# Designing a nanobody against an HNH domain-containing protein

The target is an HNH domain-containing protein from an unclassified Geomicrobium, possibly just one of its domains.

Target sequence: MSTCELCGRHPVKCTTHHLLPKVEGGTFGETANLCIPCHKQIHALYTNQEIAARLTTIRALKEDAKLRSFIRWIRKQSPNTIPRTKKSNERRKKER

Starting nanobody, numbered sequentially along the chain: EVQLVESGGGLVQAGGSLRLSCVASGIAVSSTNLAWYRQPPGNERDWVATIMRSSILYADSVKGRFTVSRDNAKNTLYLQMNSLEPEDTATYYCWDNTRDIWGQGTLVTVSS

The predicted pose of the binder on its target:
């Protein structure tokens, strides 16, 4: 149990997120500990290419308009809340 | 050591064009994800475009007007800016997203 580096909730179960996705060359790069909802939300909203393009720092993730709205909401939820996640239509069209 | 040096900024009238350069050392432009950002006066840095191994992504505000390209022989990234508007006035920066290294920036001023 630790603190989510994106939403700040504590104590929560966190998973390791590579700030530059591994498939885009980030295997040995910086990581962040993110709670399960925050980690899932990033990948529900954005492809690995979109993350690699402009969302490779915690600051960039926090400042993103879609993620900022999610962060505002999840911070009010209990640490045990794992909301349902779905991909955007644009992301689904870009996946192979 | 990795360095990024931007150049090509200046004063241009609305509707005009300008090409920015980002010369890299310590990395190969051909194999590095590189981005253009801009910081309008008194505002935060905004993402413009990123060139990656197999794709180029653009911010909606510049699509169709700006083009990113590389010259691997010169180890240089370019930003071709067409149909410039006063809102494009900013300091433009090159960014290595893998190493989190920024250039010093080059100022573009678009007058009406």
């Amino acid at each position: 149990m630790s603190t989510c580096e994106l939403c700040g909730r504590h104590p929560v179960k966190c998973t390791t997120h590579h700030l530059l996705p591994k498939v885009e060359g980030g295997t040995f790069g910086e990581t962040a500990n993110l709670c399960i909802p925050c980690h899932k939300q990033i990948h529900a909203l954005y492809t690995n290419q979109e993350i690699a393009a402009r969302l490779t720092t915690i600051r960039a993730l926090k400042e993103d308009a879609k993620l900022r709205s999610f962060i505002r909401w999840i911070r009010k939820q209990s640490p045990n809340t794992i909301p349902r996640t779905k991909k955007s239509n644009e992301r689904r069209k870009k996946e192979r | 050591e990795v360095q990024l040096v931007e150049s090509g900024g200046g004063l241009v009238q609305a509707g005009g064009s300008l090409r920015l350069s980002c010369v890299a050392s310590g990395i190969a432009v051909s194999s590095t994800n590189l981005a253009w950002y801009r910081q309008p006066p008194g505002n935060e840095r905004d993402w413009v475009a990123t060139i990656m191994r197999s794709s180029i992504l653009y911010a909606d505000s510049v699509k169709g007007r700006f083009t990113v390209s590389r010259d691997n022989a010169k180890n240089t990234l370019y930003l071709q800016m067409n149909s410039l508007e006063p809102e494009d006035t900013a300091t433009y920066y090159c960014w290595d997203n893998t190493r989190d290294i920024w250039g010093q920036g080059t100022l573009v001023t678009v007058s009406s």

Every structure and outcome here reflects how a computer model sees the interface, not a laboratory measurement.

## The binder's loops around target A52 and A53

Design 1 makes the edits N33Q, L57F and N97R in the starting nanobody, the initial running best. N33, in CDR1, grazes target L20 and E24. L57, in CDR2, rests against target Q49, E50 and A53, while N97, in CDR3, hydrogen-bonds to the backbone of target A52.

The predicted effect is negative. No reliable binding arrangement emerges, so there are no new contacts to read. All three side chains grow, and crowding is one possible cause.

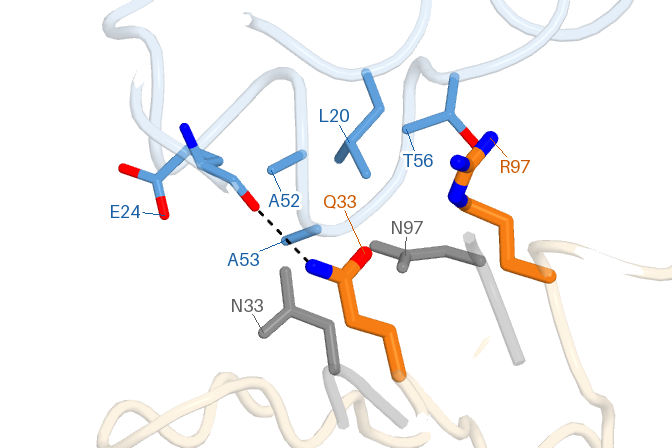
N97R and N33Q near target L20, E24 and A52, with old side chains gray, new ones orange and target residues blue. Each close-up shows one of several predicted models, with close polar atoms joined by dashes; the discussion ignores those that don't recur across predictions.

Design 2 tries T50G, L57Y and T98D. T50, in CDR2, touches target A53 and hydrogen-bonds to its backbone. L57 covers target Q49, E50 and A53, and T98, in CDR3, only brushes target L20.

This design underperforms in silico, and its placement is uncertain. Glycine has no side chain to replace threonine's hydroxyl and methyl groups, which may weaken the hold on target A53.

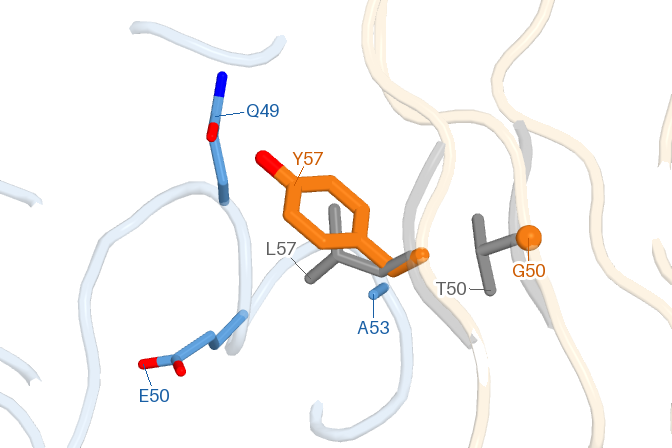
L57Y and T50G, overlaid on the earlier pose, beside target Q49, E50 and A53.

Design 3 pairs L57R, at the contact with target Q49, E50 and A53, with T98Y, at the edge of target L20.

The pair underperforms the running best in silico and cannot be positioned with confidence. Arginine might in principle pair with target E50, but it gives up leucine's compact nonpolar surface, which may matter more.

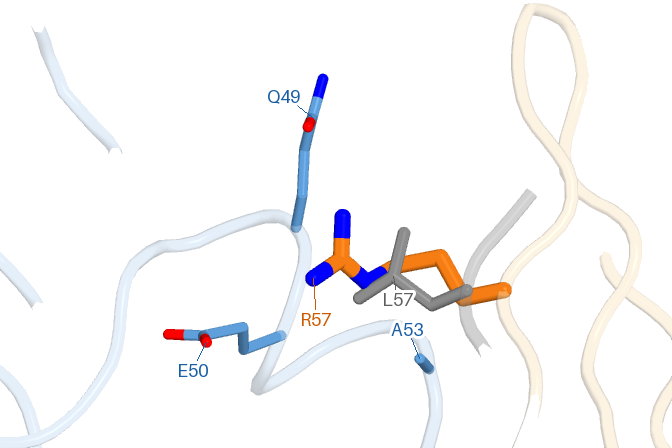
L57R beside target Q49, E50 and A53.

## CDR2 and the target helix

Design 4 introduces M52D, S54G and T98I. M52, in CDR2, lies against target Q49, A52 and A53. S54, in the same loop, has no lasting contact, and T98 skims target L20.

Here the predicted effect is negative, with no dependable pose. Placing aspartate against alanine methyl groups could strip water from a charge without offering it a partner.

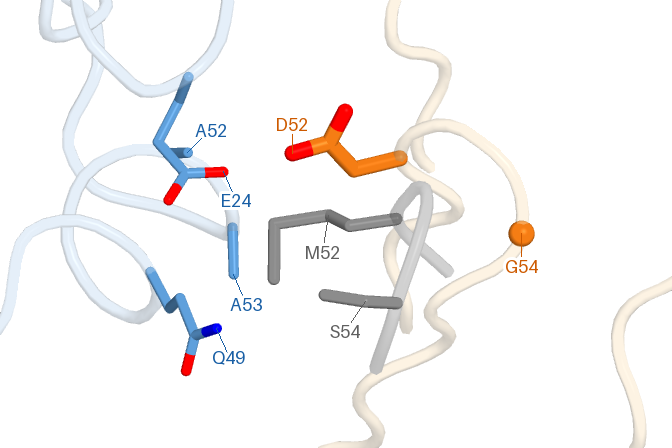
M52D and S54G with target E24, Q49, A52 and A53.

Design 5 combines M52F and L57Q. Both original side chains touch target Q49 and A53, with M52 also reaching target A52 and L57 reaching target E50.

It underperforms in silico, and how it would sit on the target is unresolved. A rigid ring may fit the helix less easily than flexible methionine, while glutamine makes the neighboring contact more polar.

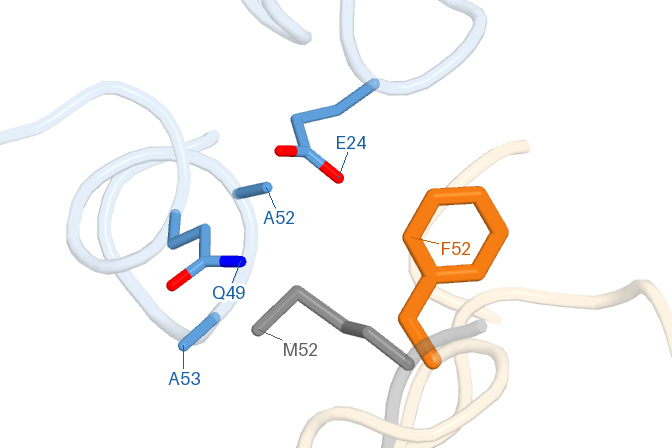
M52F, overlaid on the earlier pose, near target Q49, A52 and A53.

Design 6 carries T50S, M52Y and L57T, changing three residues that converge on target A53, including the one that bonds to its backbone.

The predicted effect is negative, and the docking is unreliable. Serine keeps a hydroxyl but loses a methyl group, threonine is shorter than leucine, and tyrosine adds bulk. Together they may spoil a close fit.

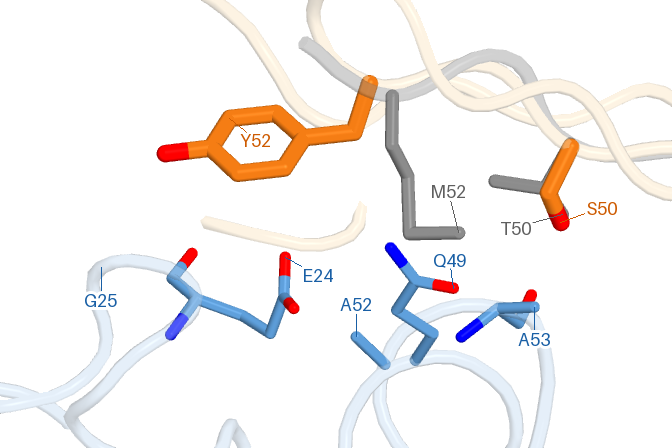
M52Y and T50S, overlaid on the earlier pose, near target Q49, A52 and A53.

## Hydrogen bonds along the helix

Design 7 makes the edits T50G, S54Y and N97D. T50 and N97 bond to the backbone of target A53 and A52, respectively, while S54 has no regular partner.

The variant underperforms in silico without settling into a clear pose. Aspartate resembles asparagine in shape but cannot normally donate a hydrogen bond to a backbone carbonyl. With T50 also gone, both anchors may be lost.

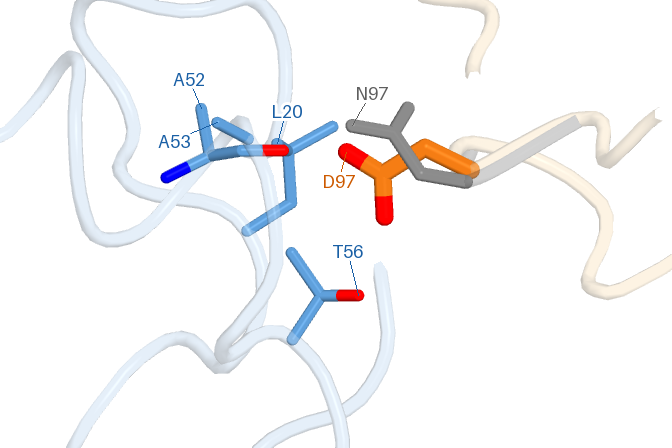
N97D, overlaid on the earlier pose, near target L20, A52, A53 and T56.

Design 8 brings together T50H, M52I and L57F. The old residues surround target A53, with T50 bonding to its backbone and the other two extending to target Q49.

Their combined predicted effect is negative, and no convincing complex forms. Positions 52 and 57 remain hydrophobic, so shape may be the problem: two rings and a branch near the backbone could be hard to accommodate.

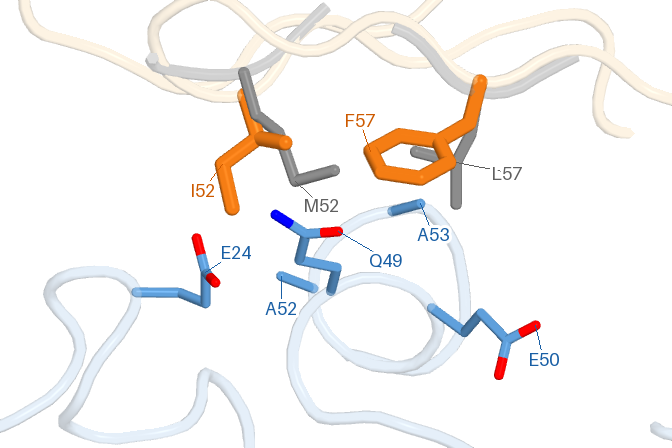
L57F and M52I, overlaid on the earlier pose, beside target Q49, E50, A52 and A53.

Design 9 tests S55T with L57Y. S55, in CDR2, hydrogen-bonds to target Q49, which L57 also touches along with target E50 and A53.

This combination underperforms in silico and leaves the binder's orientation in doubt. Threonine retains a hydroxyl, making tyrosine's bulk a natural suspect, although an extra methyl group could also disturb the hydrogen bond.

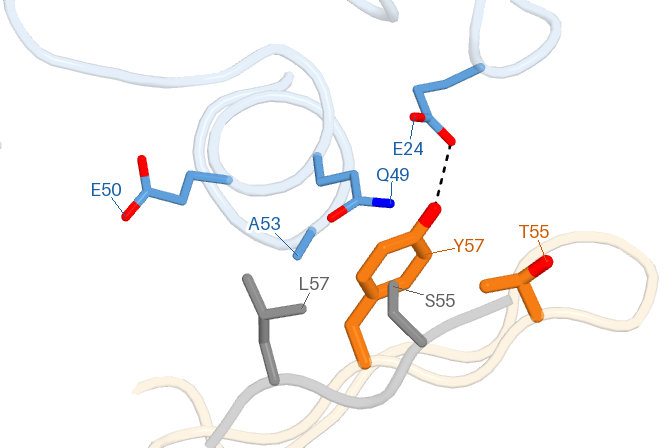
L57Y and S55T near target Q49, E50 and A53.

Design 10 applies T50Y, R53N and S55R. T50 bonds to the backbone of target A53 and S55 to target Q49. The binder's R53, also in CDR2, makes no consistent contact.

The predicted effect is negative, with no trustworthy placement. Short hydroxyl side chains form hydrogen bonds at close range, and tyrosine and arginine may simply reach too far.

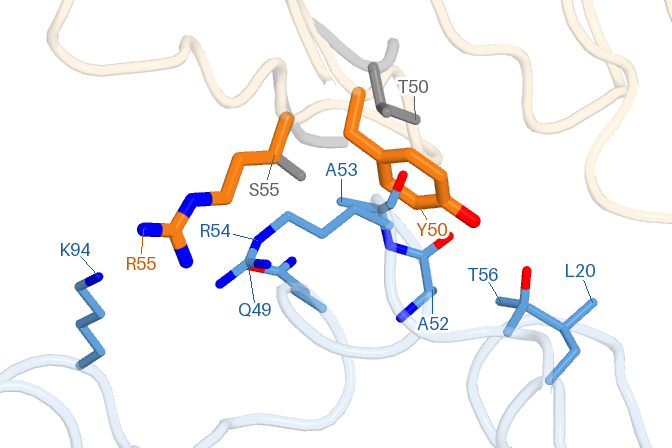
T50Y and S55R, overlaid on the earlier pose, near target Q49, A53 and R54.

## Side chains facing target Q49, L20 and E24

Design 11 uses T50Y, M52H and L57R, replacing the cluster that covers target Q49, E50, A52 and A53.

It underperforms in silico and lacks a well-defined pose, so the starting nanobody remains the running best. Two rings and a long charged chain probably make a poor match for a patch centered on alanines.

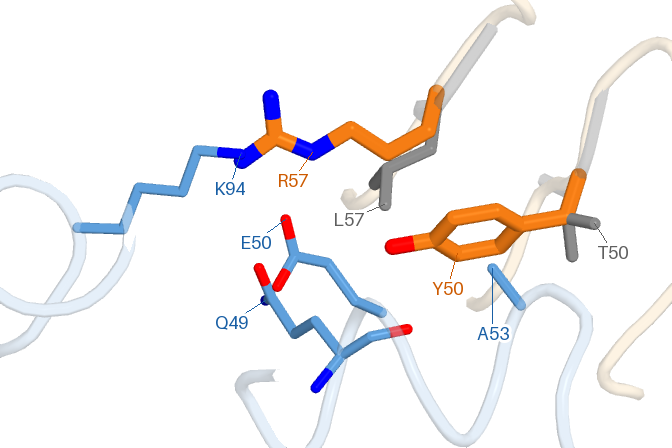
L57R and T50Y, overlaid on the earlier pose, with target Q49, E50, A53 and K94.

Design 12 joins M52L and T98Y. M52 contacts target Q49, A52 and A53, whereas T98 makes only glancing contact with target L20.

This design outperforms the start in silico and becomes the running best, carrying both edits forward. L52 stays against target Q49 and A52 but no longer reaches A53. Y98 lies against target L20 and G29.

Leucine preserves a nonpolar contact of similar size, while tyrosine's broad ring probably covers surface that threonine could not reach. Neither edit is tested alone. T98Y also appeared in design 3, suggesting that L57R was the liability there, though position 52 differs too.

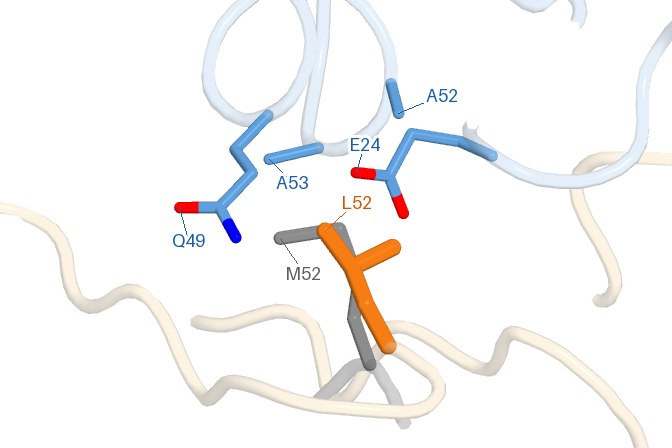
M52L beside target E24, Q49, A52 and A53.

Design 13 adds N33H and S54D. In the running best, N33 hydrogen-bonds to the backbone of target E24, and S54 lightly touches target Q49.

The predicted effect is negative, so neither edit is kept. H33 rests on target L20 and E24 without the hydrogen bond, and D54 finds no stable partner. Framework residue W47 also loses its packing against target A53. These losses may contribute, as might adding a negative charge near an acidic part of the target.

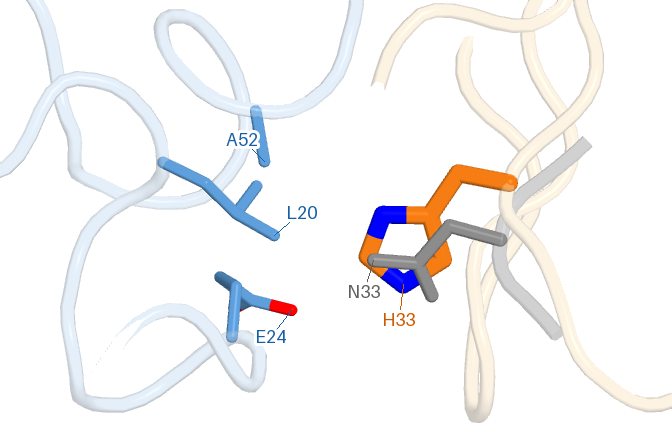
N33H near target L20, E24 and A52.

## CDR3 and the end of the target helix

Design 14 makes the edits L52R, L57Y and N97K. The two leucines cover target Q49, E50, A52 and A53 between them, and N97 bonds to the backbone of target A52.

It underperforms the running best by a wide margin in silico, with no credible pose. Long, positively charged side chains may be costly against target A52, which offers no countercharge, and tyrosine may again crowd position 57.

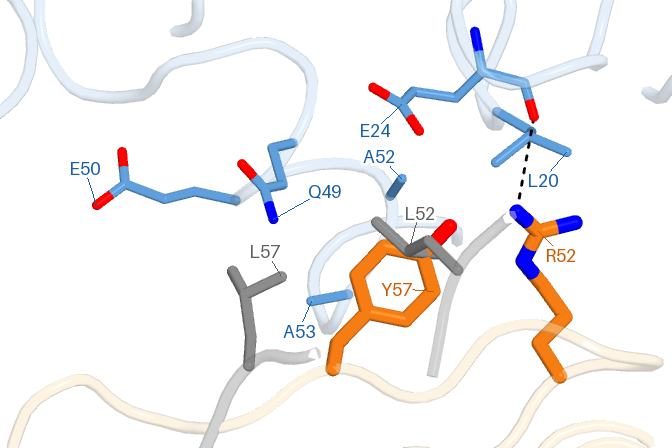
L57Y and L52R near target Q49, E50, A52 and A53.

Design 15 combines N33H, W95G and N97Q. N33 bonds to the backbone of target E24 and N97 to that of target A52. W95, in CDR3, just grazes target T56.

The predicted effect is strongly positive, and all three edits pass into the new running best. Q97 hydrogen-bonds to the backbone of target R54, L55 and T56, bonds to T56 itself, and rests against R54. H33 lies against target E24, while G95 has no persistent contact. The unedited Y98 gains contact with target L19 and E30, including a hydrogen bond to the E30 backbone.

Glutamine keeps asparagine's amide but is one carbon longer, which probably lets it reach the loop beyond the helix. Removing tryptophan may give CDR3 room to settle. The credit belongs to the set, and N33H, also present in design 13, may depend on its companions or simply be tolerated.

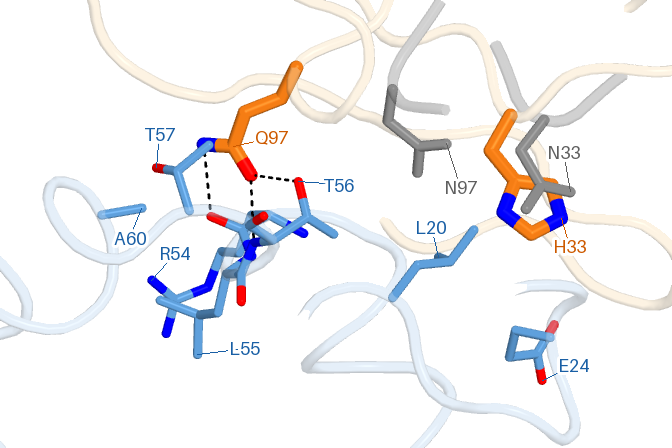
N97Q and N33H with target E24, R54, L55 and T56.

Design 16 tries L52K and Q97Y. L52 sits against target Q49 and A52, and Q97 bonds along target R54, L55 and T56.

The predicted effect is strongly negative, the pose becomes uncertain, and both edits are dropped. Tyrosine is unlikely to reproduce the amide's arrangement of hydrogen-bond donor and acceptor, while lysine brings charge to a nonpolar contact.

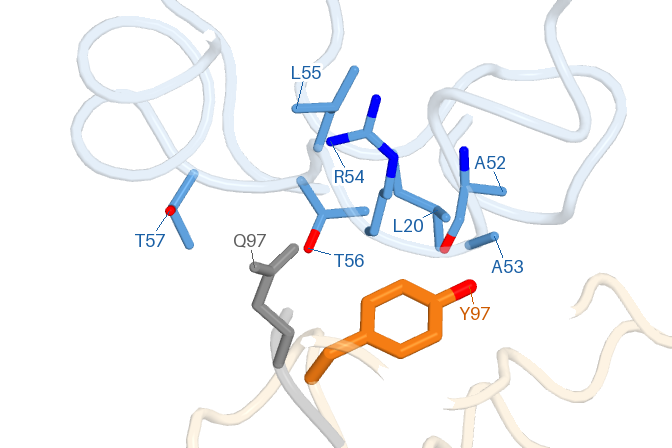
Q97Y, overlaid on the earlier pose, near target R54, L55 and T56.

## What this target wants from a binder

Design 15 is the overall best, carrying N33H, M52L, W95G, N97Q and T98Y. It far outperforms the start in silico, and its interface is modeled with confidence.

Its sequence: EVQLVESGGGLVQAGGSLRLSCVASGIAVSSTHLAWYRQPPGNERDWVATILRSSILYADSVKGRFTVSRDNAKNTLYLQMNSLEPEDTATYYCGDQYRDIWGQGTLVTVSS

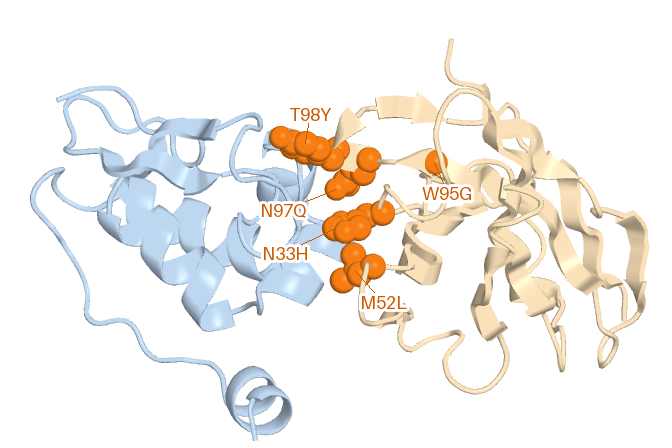
The whole final complex, with the target pale blue, the binder pale orange and side chains that differ from the start as orange spheres.

On the target helix spanning Q49 to A53, the predictions favor modest side chains. Keep the binder's T50 and S55, whose short hydroxyl groups suit the target's A53 backbone and Q49. Keep the aliphatic L52 and L57 for packing, with W47 against target A53 and R54.

On the target's loops, the predictions favor a neutral amide at binder position 97, with glutamine reaching the backbone of target R54 to T56. They also favor tyrosine at 98, spread across target L19, L20, E30 and T56. In the best design these come with glycine at 95 and histidine at 33, against target E24.

The predictions argue against rings or charges at binder positions 52, 57 and 97, and against replacing T50. Every design with such a change underperforms, though always alongside other edits, so the patterns are firmer than the verdict on any single residue.